Mutations in a minibinder against bacterial chitosanase

Target, a bacterial chitosanase: MKISMQKADFWKKAAISLLVFTMFFTLMMSETVFAAGLNKDQKRRAEQLTSIFENGTTEIQYGYVERLDDGRGYTCGRAGFTTATGDALEVVEVYTKAVPNNKLKKYLPELRRLAKEESDDTSNLKGFASAWKSLANDKEFRAAQDKVNDHLYYQPAMKRSDNAGLKTALARAVMYDTVIQHGDGDDPDSFYALIKRTNKKAGGSPKDGIDEKKWLNKFLDVRYDDLMNPANHDTRDEWRESVARVDVLRSIAKENNYNLNGPIHVRSNEYGNFVIK

Starting binder: DSEEEMKEIQEEFKKLFKKYQNDEETSLDQFKKVFKKLLKFYKKQFGEKIEKIEKEFDEIFKTAKSINDLLFKFELFNQELKEFAIEELLKQ

In silico complex, binder last:
Amino acid sequence: MKISMQKADFWKKAAISLLVFTMFFTLMMSETVFAAGLNKDQKRRAEQLTSIFENGTTEIQYGYVERLDDGRGYTCGRAGFTTATGDALEVVEVYTKAVPNNKLKKYLPELRRLAKEESDDTSNLKGFASAWKSLANDKEFRAAQDKVNDHLYYQPAMKRSDNAGLKTALARAVMYDTVIQHGDGDDPDSFYALIKRTNKKAGGSPKDGIDEKKWLNKFLDVRYDDLMNPANHDTRDEWRESVARVDVLRSIAKENNYNLNGPIHVRSNEYGNFVIK
Amino acid sequence: DSEEEMKEIQEEFKKLFKKYQNDEETSLDQFKKVFKKLLKFYKKQFGEKIEKIEKEFDEIFKTAKSINDLLFKFELFNQELKEFAIEELLKQ
């Protein structure tokens, strides 16, 4: 009896400690202050720009799946979520929490292996591409992609924009487009690695008093150079073909459209011609 | 003195998170180290009862590719941790 009561008190204290930590973590995440960001129209235009670069259309391609032979396996959905990086896994995990019995759930064990190994293997994903494409108009699947895009790309882009002292909508849209392609990891090709490199070349950030338009032009140069010669050799060919996205973003700056006002005319030999309203 | 150990873990996380939010130098490995201390703490407390949760921590550590991705994965997982804690309290 005495030993049994001591064990019960021990387990109760352990469970309370865990519960307290879960509340602490929730509070820390809820107290995060994010940037004001882009207004509704500016955000839509930024998303349409990136959609042109990722999918060749202004319409967000939730059902897109392709193997690009760039060392990343399948490239999927609205933001090019890849299987090798674990971004596609993230979408399926979020979707499965929302819809526990879904047709992508069975791929989770393989998606986890691929992300852990950083593998571009797709041989054990039979039926995955077809299942993803079939969900293109599914409301909950779109919402899962939007949630992952917001947490992995949009919010980090806005946070780092604010910390750098960037104030223009164009600069924020460039940050958003950059993090989608480069990711926000610790590698030399990462979004933040490009920001740090730009700060060194510019002698600081706009927060330090550097002119934002000059800083942004240097950032586009840094990104262009990284796309031409990335540290990750597996992405070299795909990324070299994508440098036209930097040229498009620079053309918007040359037109002095830092507010990202519509219409935006995209004229590119690589992507074609578009009007973003 | 488990309350003091937990407070130290929370303070370590808070300091690291503040640095991250301000774009001060941080790394994915620093954050993983804090969450590994947390896991180690709970393994001491729960032993074999924590085995399922330990597998989830391990999956997060092996699949997260950025600090923001790690934090997001733990945010999603945090609900399962809360449910586990509540279930253990109800058994007592």
């Amino acid at each position: 009896m005495k030993i049994s009561m001591q064990k019960a008190d021990f387990w109760k204290k352990a469970a309370i400690s865990l519960l307290v930590f879960t509340m602490f973590f929730t509070l820390m995440m809820s107290e995060t202050v994010f940037a004001a960001g882009l207004n509704k129209d500016q955000k839509r235009r930024a998303e349409q720009l990136t959609s042109i670069f990722e999918n060749g259309t202004t319409e967000i391609q939730y059902g897109y799946v392709e193997r690009l032979d760039d060392g990343r396996g399948y490239t999927c959905g609205r933001a090019g979520f890849t299987t090798a990086t674990g971004d596609a896994l993230e979408v399926v995990e979020v979707y499965t929490k929302a819809v526990p019995n879904n047709k992508l759930k069975k791929y989770l064990p393989e998606l986890r292996r691929l992300a852990k190994e950083e593998s571009d293997d797709t041989s054990n994903l039979k039926g995955f591409a077809s299942a993803w494409k079939s969900l293109a108009n599914d409301k909950e699947f779109r919402a899962a992609q939007d949630k992952v895009n917001d947490h992995l790309y949009y919010q980090p882009a806005m946070k780092r924009s604010d910390n750098a002292g960037l104030k223009t909508a164009l600069a924020r849209a460039v940050m958003y487009d950059t993090v989608i392609q480069h990711g926000d990891g610790d590698d030399p090709d990462s979004f933040y690695a490009l920001i740090k490199r730009t700060n060194k070349k510019a002698g600081g950030s706009p927060k330090d008093g550097i002119d934002e338009k000059k800083w942004l032009n240097k950032f586009l140069d840094v990104r262009y150079d990284d796309l031409m010669n990335p540290a990750n050799h597996d992405t070299r060919d795909e990324w070299r073909e994508s440098v036209a996205r930097v040229d498009v973003l620079r053309s918007i700056a040359k037109e002095n459209n830092y507010n990202l006002n519509g219409p935006i005319h995209v004229r590119s030999n690589e992507y074609g011609n578009f009007v973003i309203k | 003195d488990s309350e003091e150990e937990m407070k130290e873990i929370q303070e370590e996380f808070k300091k690291l998170f503040k640095k991250y939010q301000n774009d001060e130098e941080t790394s994915l490995d620093q954050f993983k180290k804090v969450f590994k201390k947390l896991l180690k703490f709970y393994k001491k407390q729960f032993g074999e009862k924590i085995e399922k949760i330990e597998k989830e921590f391990d999956e997060i550590f092996k699949t997260a590719k950025s600090i923001n991705d790690l934090l997001f994965k733990f945010e999603l997982f945090n609900q399962e941790l809360k449910e586990f804690a509540i279930e253990e309290l109800l058994k007592q």

All structures and mutation effects described here come from computation, and none is an experimental measurement.

Variant 1. K62E, N68S, D69S and F72L together improve predicted binding. In helix 3, binder Lys62 sits beside target Lys116, and glutamate turns that like-charge pairing into a salt bridge. In helix 4, binder Asp69 lies near target Glu90, and neutral serine offers a hydrogen bond instead. Binder Ser68 rests on target Leu152, giving up the asparagine's hydrogen bond to the target His151 backbone, while binder Leu72 covers less surface than phenylalanine. Relief of charge repulsion plausibly explains the gain, though no mutation is isolated. All four enter the working design.

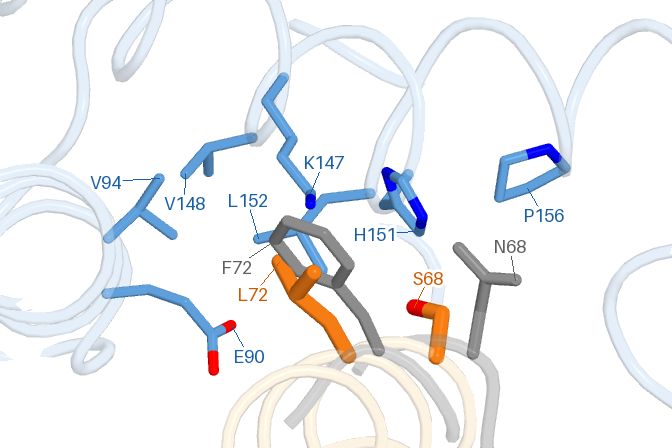
F72L and N68S near target Glu90, Val148, His151 and Leu152, with old side chains in gray, new ones in orange and target residues in blue. Dashes in these pictures mark polar contacts in a single prediction; the text follows the consensus of the predictions, so the two can differ.

Variant 2. With Q21H, T63E, L76D and N78V, the modelled interaction gets weaker. Binder Glu63 pairs with target Arg112, but approaches the like-charged target Glu93 and loses the threonine's contacts with target Leu89 and Ala115. Binder Asp76 exchanges hydrophobic contact with target Val94 for a salt bridge to target Lys147. Binder Val78 cannot make the asparagine's hydrogen bonds, and binder His21 keeps the backbone bond to target Asn163. The new charges may cost more than their salt bridges return, and the working design stays as it is.

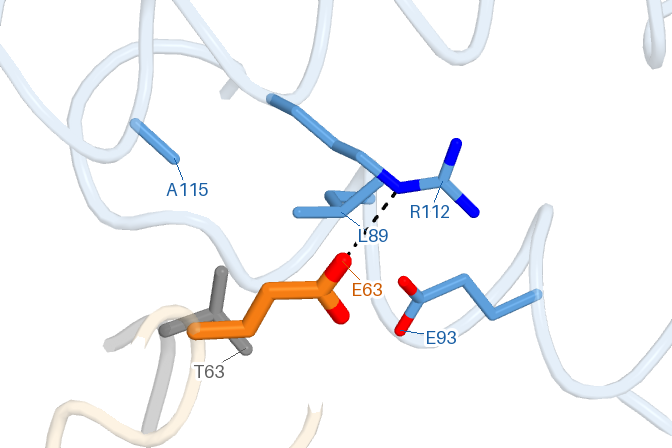
T63E among target Leu89, Glu93, Arg112 and Ala115.

Variant 3. Carrying Q10V, T63V, S69N and L76Y, the binder is far less likely to bind, by the model. No reliable placement emerges, so only the old contacts can be read. Binder Gln10 lies against target Phe24, binder Thr63 against target Leu89, Arg112 and Ala115, and binder Leu76 against target Glu93 and Val94. Binder Ser69 hydrogen-bonds to target Glu90. The larger asparagine and tyrosine might crowd the helix 4 face, but the cause is unresolved. The set is dropped.

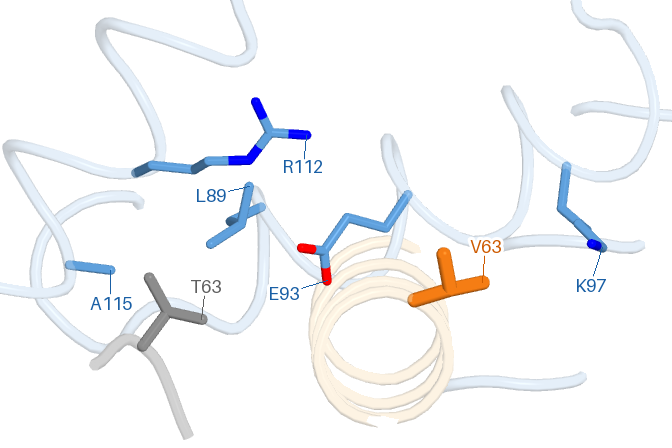
T63V near target Leu89, Arg112 and Ala115, with the variant laid onto the earlier design's pose.

Variant 4. Y20D, K49M, E88R and L89F are expected to hurt badly, and are not kept. The model cannot settle on a complex. In the working design, binder Tyr20 lies along target Lys159, binder Lys49 meets target Trp11, and binder Glu88 only grazes target Ala15. Binder Leu89 fits against target Lys12, Ala15 and Ile16. Losing the ring at binder position 20 or adding one at 89 could spoil the fit, although these effects cannot be separated.

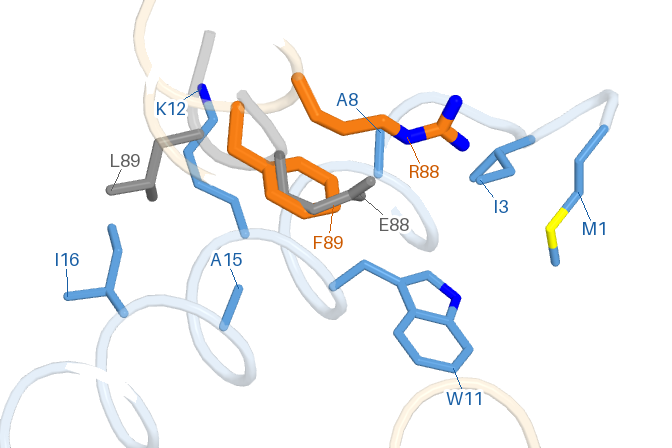
L89F and E88R near target Trp11, Lys12, Ala15 and Ile16.

Variant 5. K82T leaves predicted binding about the same. The binder's lysine in helix 4 leans on target Thr22, and threonine hydrogen-bonds to that residue instead. Trading a long chain's surface contact for a small polar one appears to be an even exchange, suggesting that the charge matters little here. The working design keeps lysine.

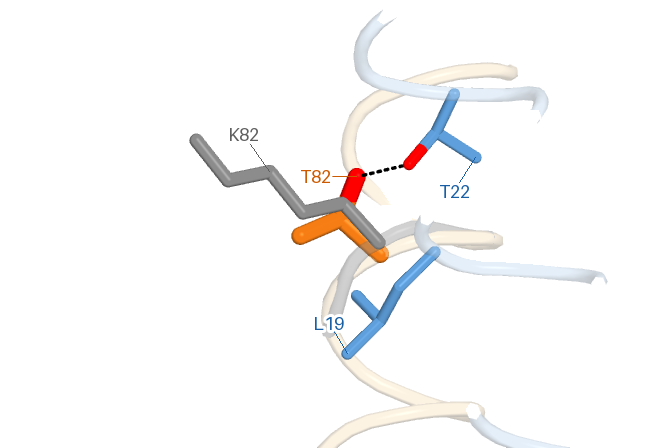
K82T beside target Leu19 and Thr22.

Variant 6. E25D is predicted to be harmless, with no clear benefit. This binder loop position makes no lasting contact with the target as either glutamate or aspartate. Shortening the side chain while keeping its charge probably changes nothing the target can sense, and Glu25 stays.

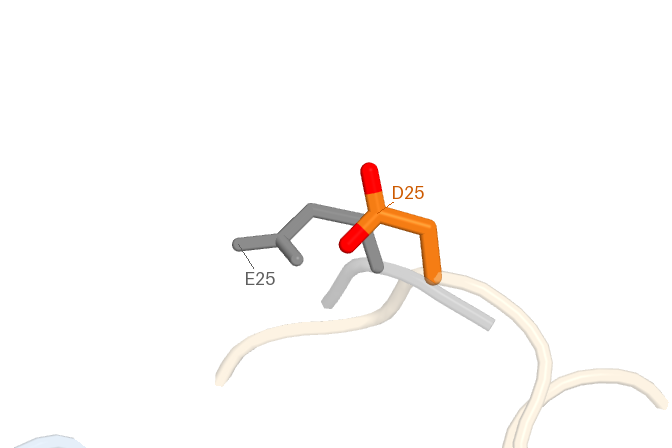
E25D, with no target residue close enough to be drawn.

Variant 7. After M6H, K44W, E59D and N78I, predicted binding is essentially unchanged. Binder His6 keeps the methionine's contact with target Phe21 and adds a hydrogen bond to the target Ser17 backbone. Binder Trp44 finds no steady partner, and binder Asp59 preserves the salt bridge to target Arg112. Binder Ile78 gives up hydrogen bonds to target Thr22 and Thr26 but lies against target Phe21, Thr22 and Phe25. Those bonds thus seem replaceable, perhaps by hydrophobic contact, though the other mutations could mask a cost. None is adopted.

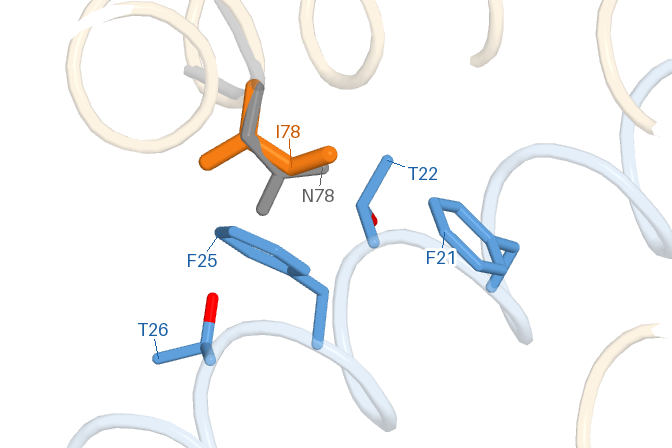
N78I among target Phe21, Thr22, Phe25 and Thr26.

Variant 8. L89I is expected neither to help nor to hurt. Near the end of binder helix 4, isoleucine retains the leucine's contacts with target Ala15 and Ile16 and reaches target Leu19 in place of Lys12. This mostly nonpolar patch seems to accept either branching pattern in an aliphatic side chain of this size. Leucine remains in the working design.

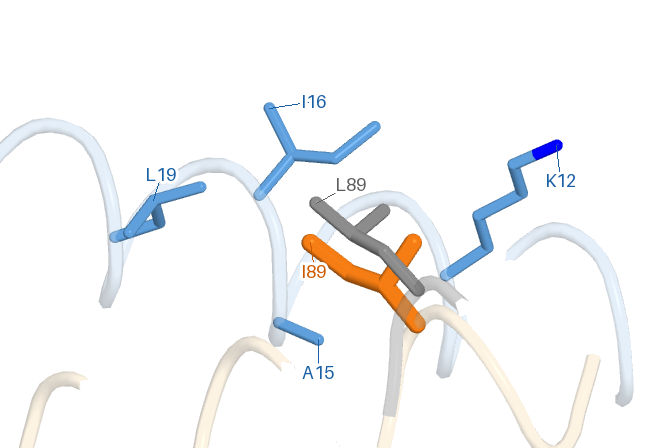
L89I against target Lys12, Ala15, Ile16 and Leu19.

Variant 9. The combination of M6G, E59A, F74P and N78Q reduces predicted binding sharply and is discarded. There is no trustworthy complex to inspect. Glycine removes the binder side chain that meets target Phe21, and alanine cannot pair with target Arg112. Proline replaces binder Phe74, which touches target Phe21 and Phe25, while glutamine lengthens the side chain bonded to target Thr22 and Thr26. Proline within helix 4 is a natural suspect because it interrupts backbone hydrogen bonding, but it is not tested alone.

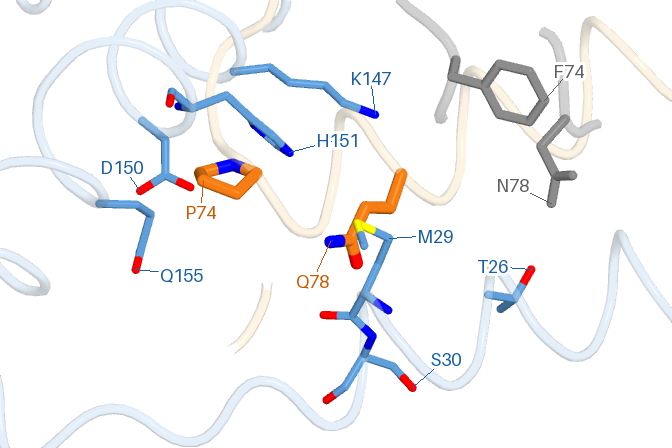
N78Q and F74P near target Thr26, Met29, Lys147 and His151, with the variant laid onto the earlier design's pose.

Variant 10. Y20K, L38K, K44I and F84Y are predicted to be very harmful. The binder shifts on the target, and its residue 20 leaves target Lys159 for Thr32. Binder Lys38 puts a charge against the nonpolar target Phe21, binder Tyr84 loses the phenylalanine's contact with target Leu18, and binder Ile44 has no stable partner. Binder helix 1 also loses contacts with target Met28, Met29 and Asn163. Added polarity on a hydrophobic face may contribute to the shift. The working design is retained.

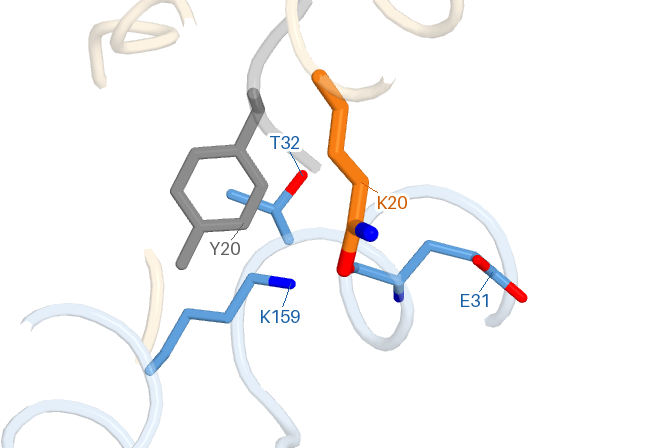
Y20K with target Glu31, Thr32 and Lys159, the old binder laid onto the new pose.

Variant 11. With Y42M alone, the modelled interaction gets stronger. The tyrosine in binder helix 2 touches target Ser17 and Leu18 and hydrogen-bonds to their backbone. Methionine keeps only the contact with target Leu18, while binder Phe41 now meets target Ala14 and binder Phe17 reaches target Thr32. A flexible, nonpolar side chain may settle against this hydrophobic helix more easily than a rigid ring with a hydroxyl, even at the price of hydrogen bonds. Met42 joins the working design.

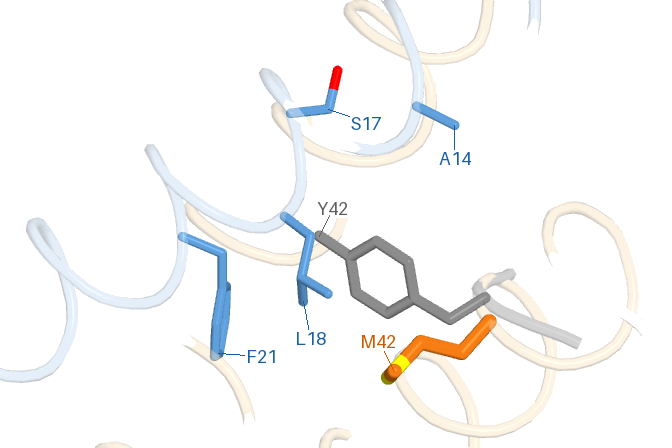
Y42M beside target Ala14, Ser17, Leu18 and Phe21.

Variant 12. S66N makes no real difference to predicted binding. In the loop before binder helix 4, serine only brushes target Asp184, and the longer asparagine makes fuller contact. Neighbouring binder Lys65 meanwhile loses some contact with target Glu118. These small changes among polar residues may cancel, and serine is kept.

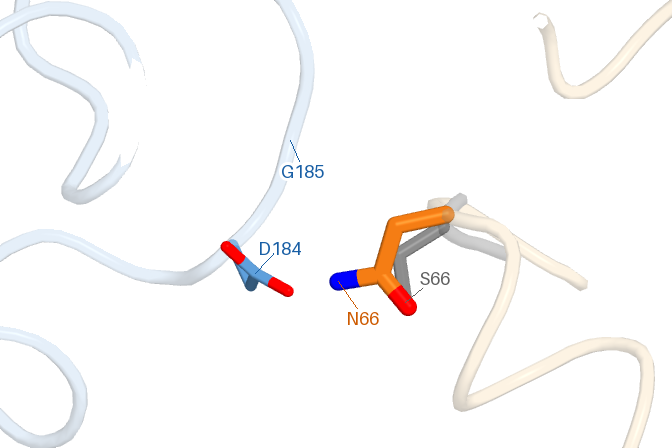
S66N near target Asp184 and Gly185.

Variant 13. F17H, K73E, L81A and Q92N make the binder much less likely to bind, by the model, which finds no dependable arrangement for the pair. Binder Phe17 normally covers target Met28, Met29 and Thr32, and histidine is more polar. Binder Lys73 forms salt bridges with target Glu90 and Glu93, which glutamate would be expected to repel. Binder Leu81 and Gln92 make only glancing contacts, so the first two mutations are the likelier causes. All four are set aside.

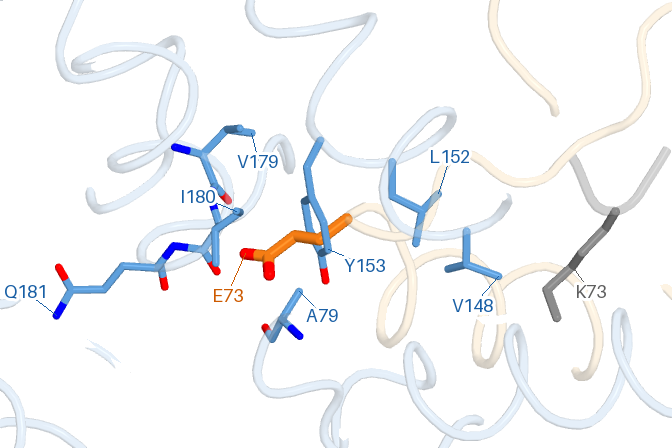
K73E with target Val148, Leu152, Tyr153 and Ile180, the variant laid onto the earlier design's pose.

Variant 14. For K49R, predicted binding holds about level. Lysine and arginine in binder helix 3 both lie against target Trp11. Either supplies a long chain and a positive charge that can suit an aromatic ring, which may explain the tie. Lys49 stays in the working design.

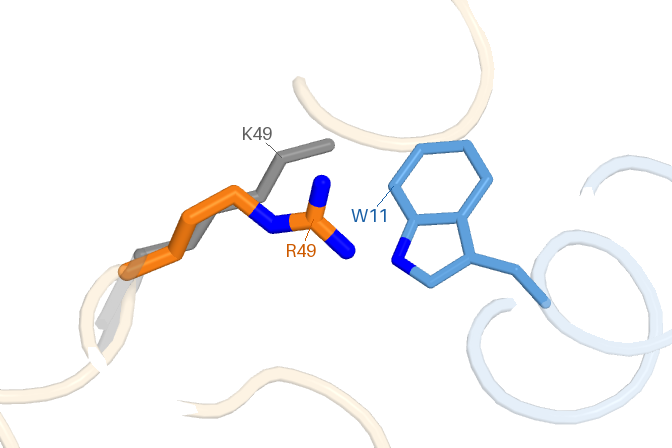
K49R beside target Trp11.

Variant 15. L89H is expected to hurt. The binder's histidine holds none of the leucine's contacts with target Lys12, Ala15 and Ile16, and binder helix 2 loses contacts with target Trp11 and Ala14. Since isoleucine is tolerated here, the patch seems to favor an aliphatic side chain over a polar ring. The mutation is not carried forward.

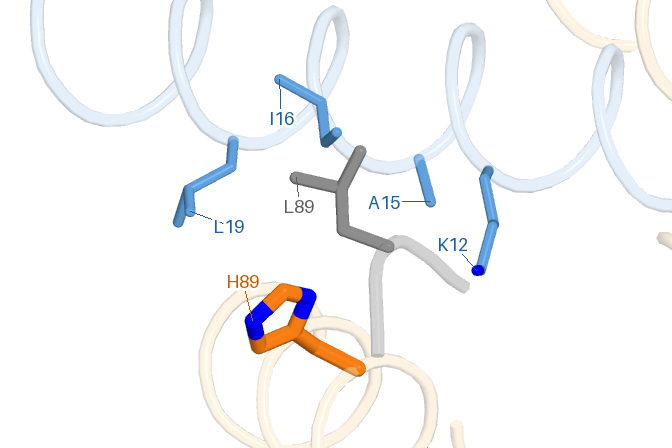
L89H near target Lys12, Ala15, Ile16 and Leu19.

Variant 16. Y20R, L38E, E59D and F84I leave the modelled interaction far weaker. Binder Arg20 loses the tyrosine's contact with target Lys159, and binder Glu38 places a charge against target Phe21. Binder Ile84 still touches target Leu18. Binder Asp59 stays by target Arg112, this time without a salt bridge, and binder Phe13 loses target Phe25 and Met28. As in variant 10, charges at binder positions 20 and 38 are plausible but unproven causes. The working design stands.

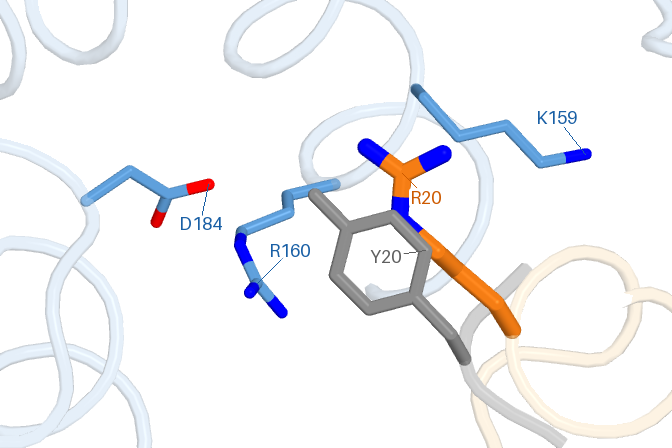
Y20R near target Lys159, Arg160 and Asp184.

The best design overall is variant 11, which carries Y42M, K62E, N68S, D69S and F72L. Its interface is modelled with confidence, and it is predicted to bind better than the starting binder.

Final binder: DSEEEMKEIQEEFKKLFKKYQNDEETSLDQFKKVFKKLLKFMKKQFGEKIEKIEKEFDEIFETAKSISSLLLKFELFNQELKEFAIEELLKQ

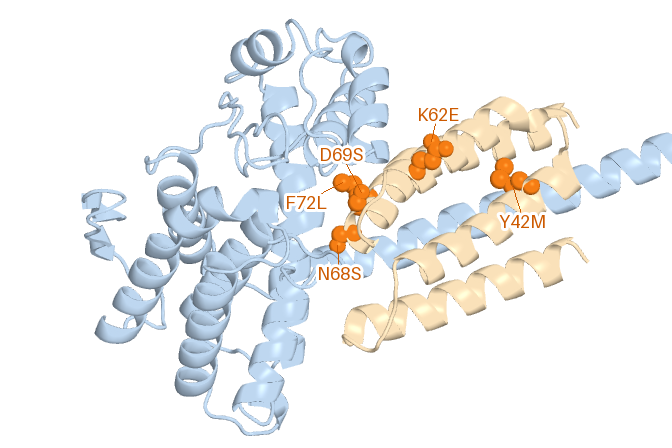
The final complex, with the target in pale blue, the binder in pale orange and side chains that differ from the start as orange spheres.

The predictions favor a largely hydrophobic surface against the target's N-terminal helix, from Trp11 to Thr32. Binder Phe13, Phe17, Phe35, Leu38 and Phe74 cover target Phe21, Phe24, Phe25, Met28 and Met29, while binder Met42, Phe84 and Ala85 meet target Leu18. Single mutations give the firmest guidance: methionine over tyrosine at binder position 42, and leucine or isoleucine over histidine at 89.

On the target's charged surface, the model favors complementary partners. Binder Glu59 and Glu62 pair with target Arg112 and Lys116, and binder Lys65 with target Glu118. Binder Lys73 faces target Glu90 and Glu93, with neutral binder Ser69 alongside. Binder Asp23 engages target Lys159 and Arg160, though it is never varied. Binder positions 25, 49, 66 and 82 tolerate the substitutions tried, without predicted gain.

The predictions argue against like charges facing each other, charged residues at binder positions 20 and 38, proline within helix 4, and replacing binder Thr63 and Leu76 together. These warnings come from grouped mutations, so each remains an inference.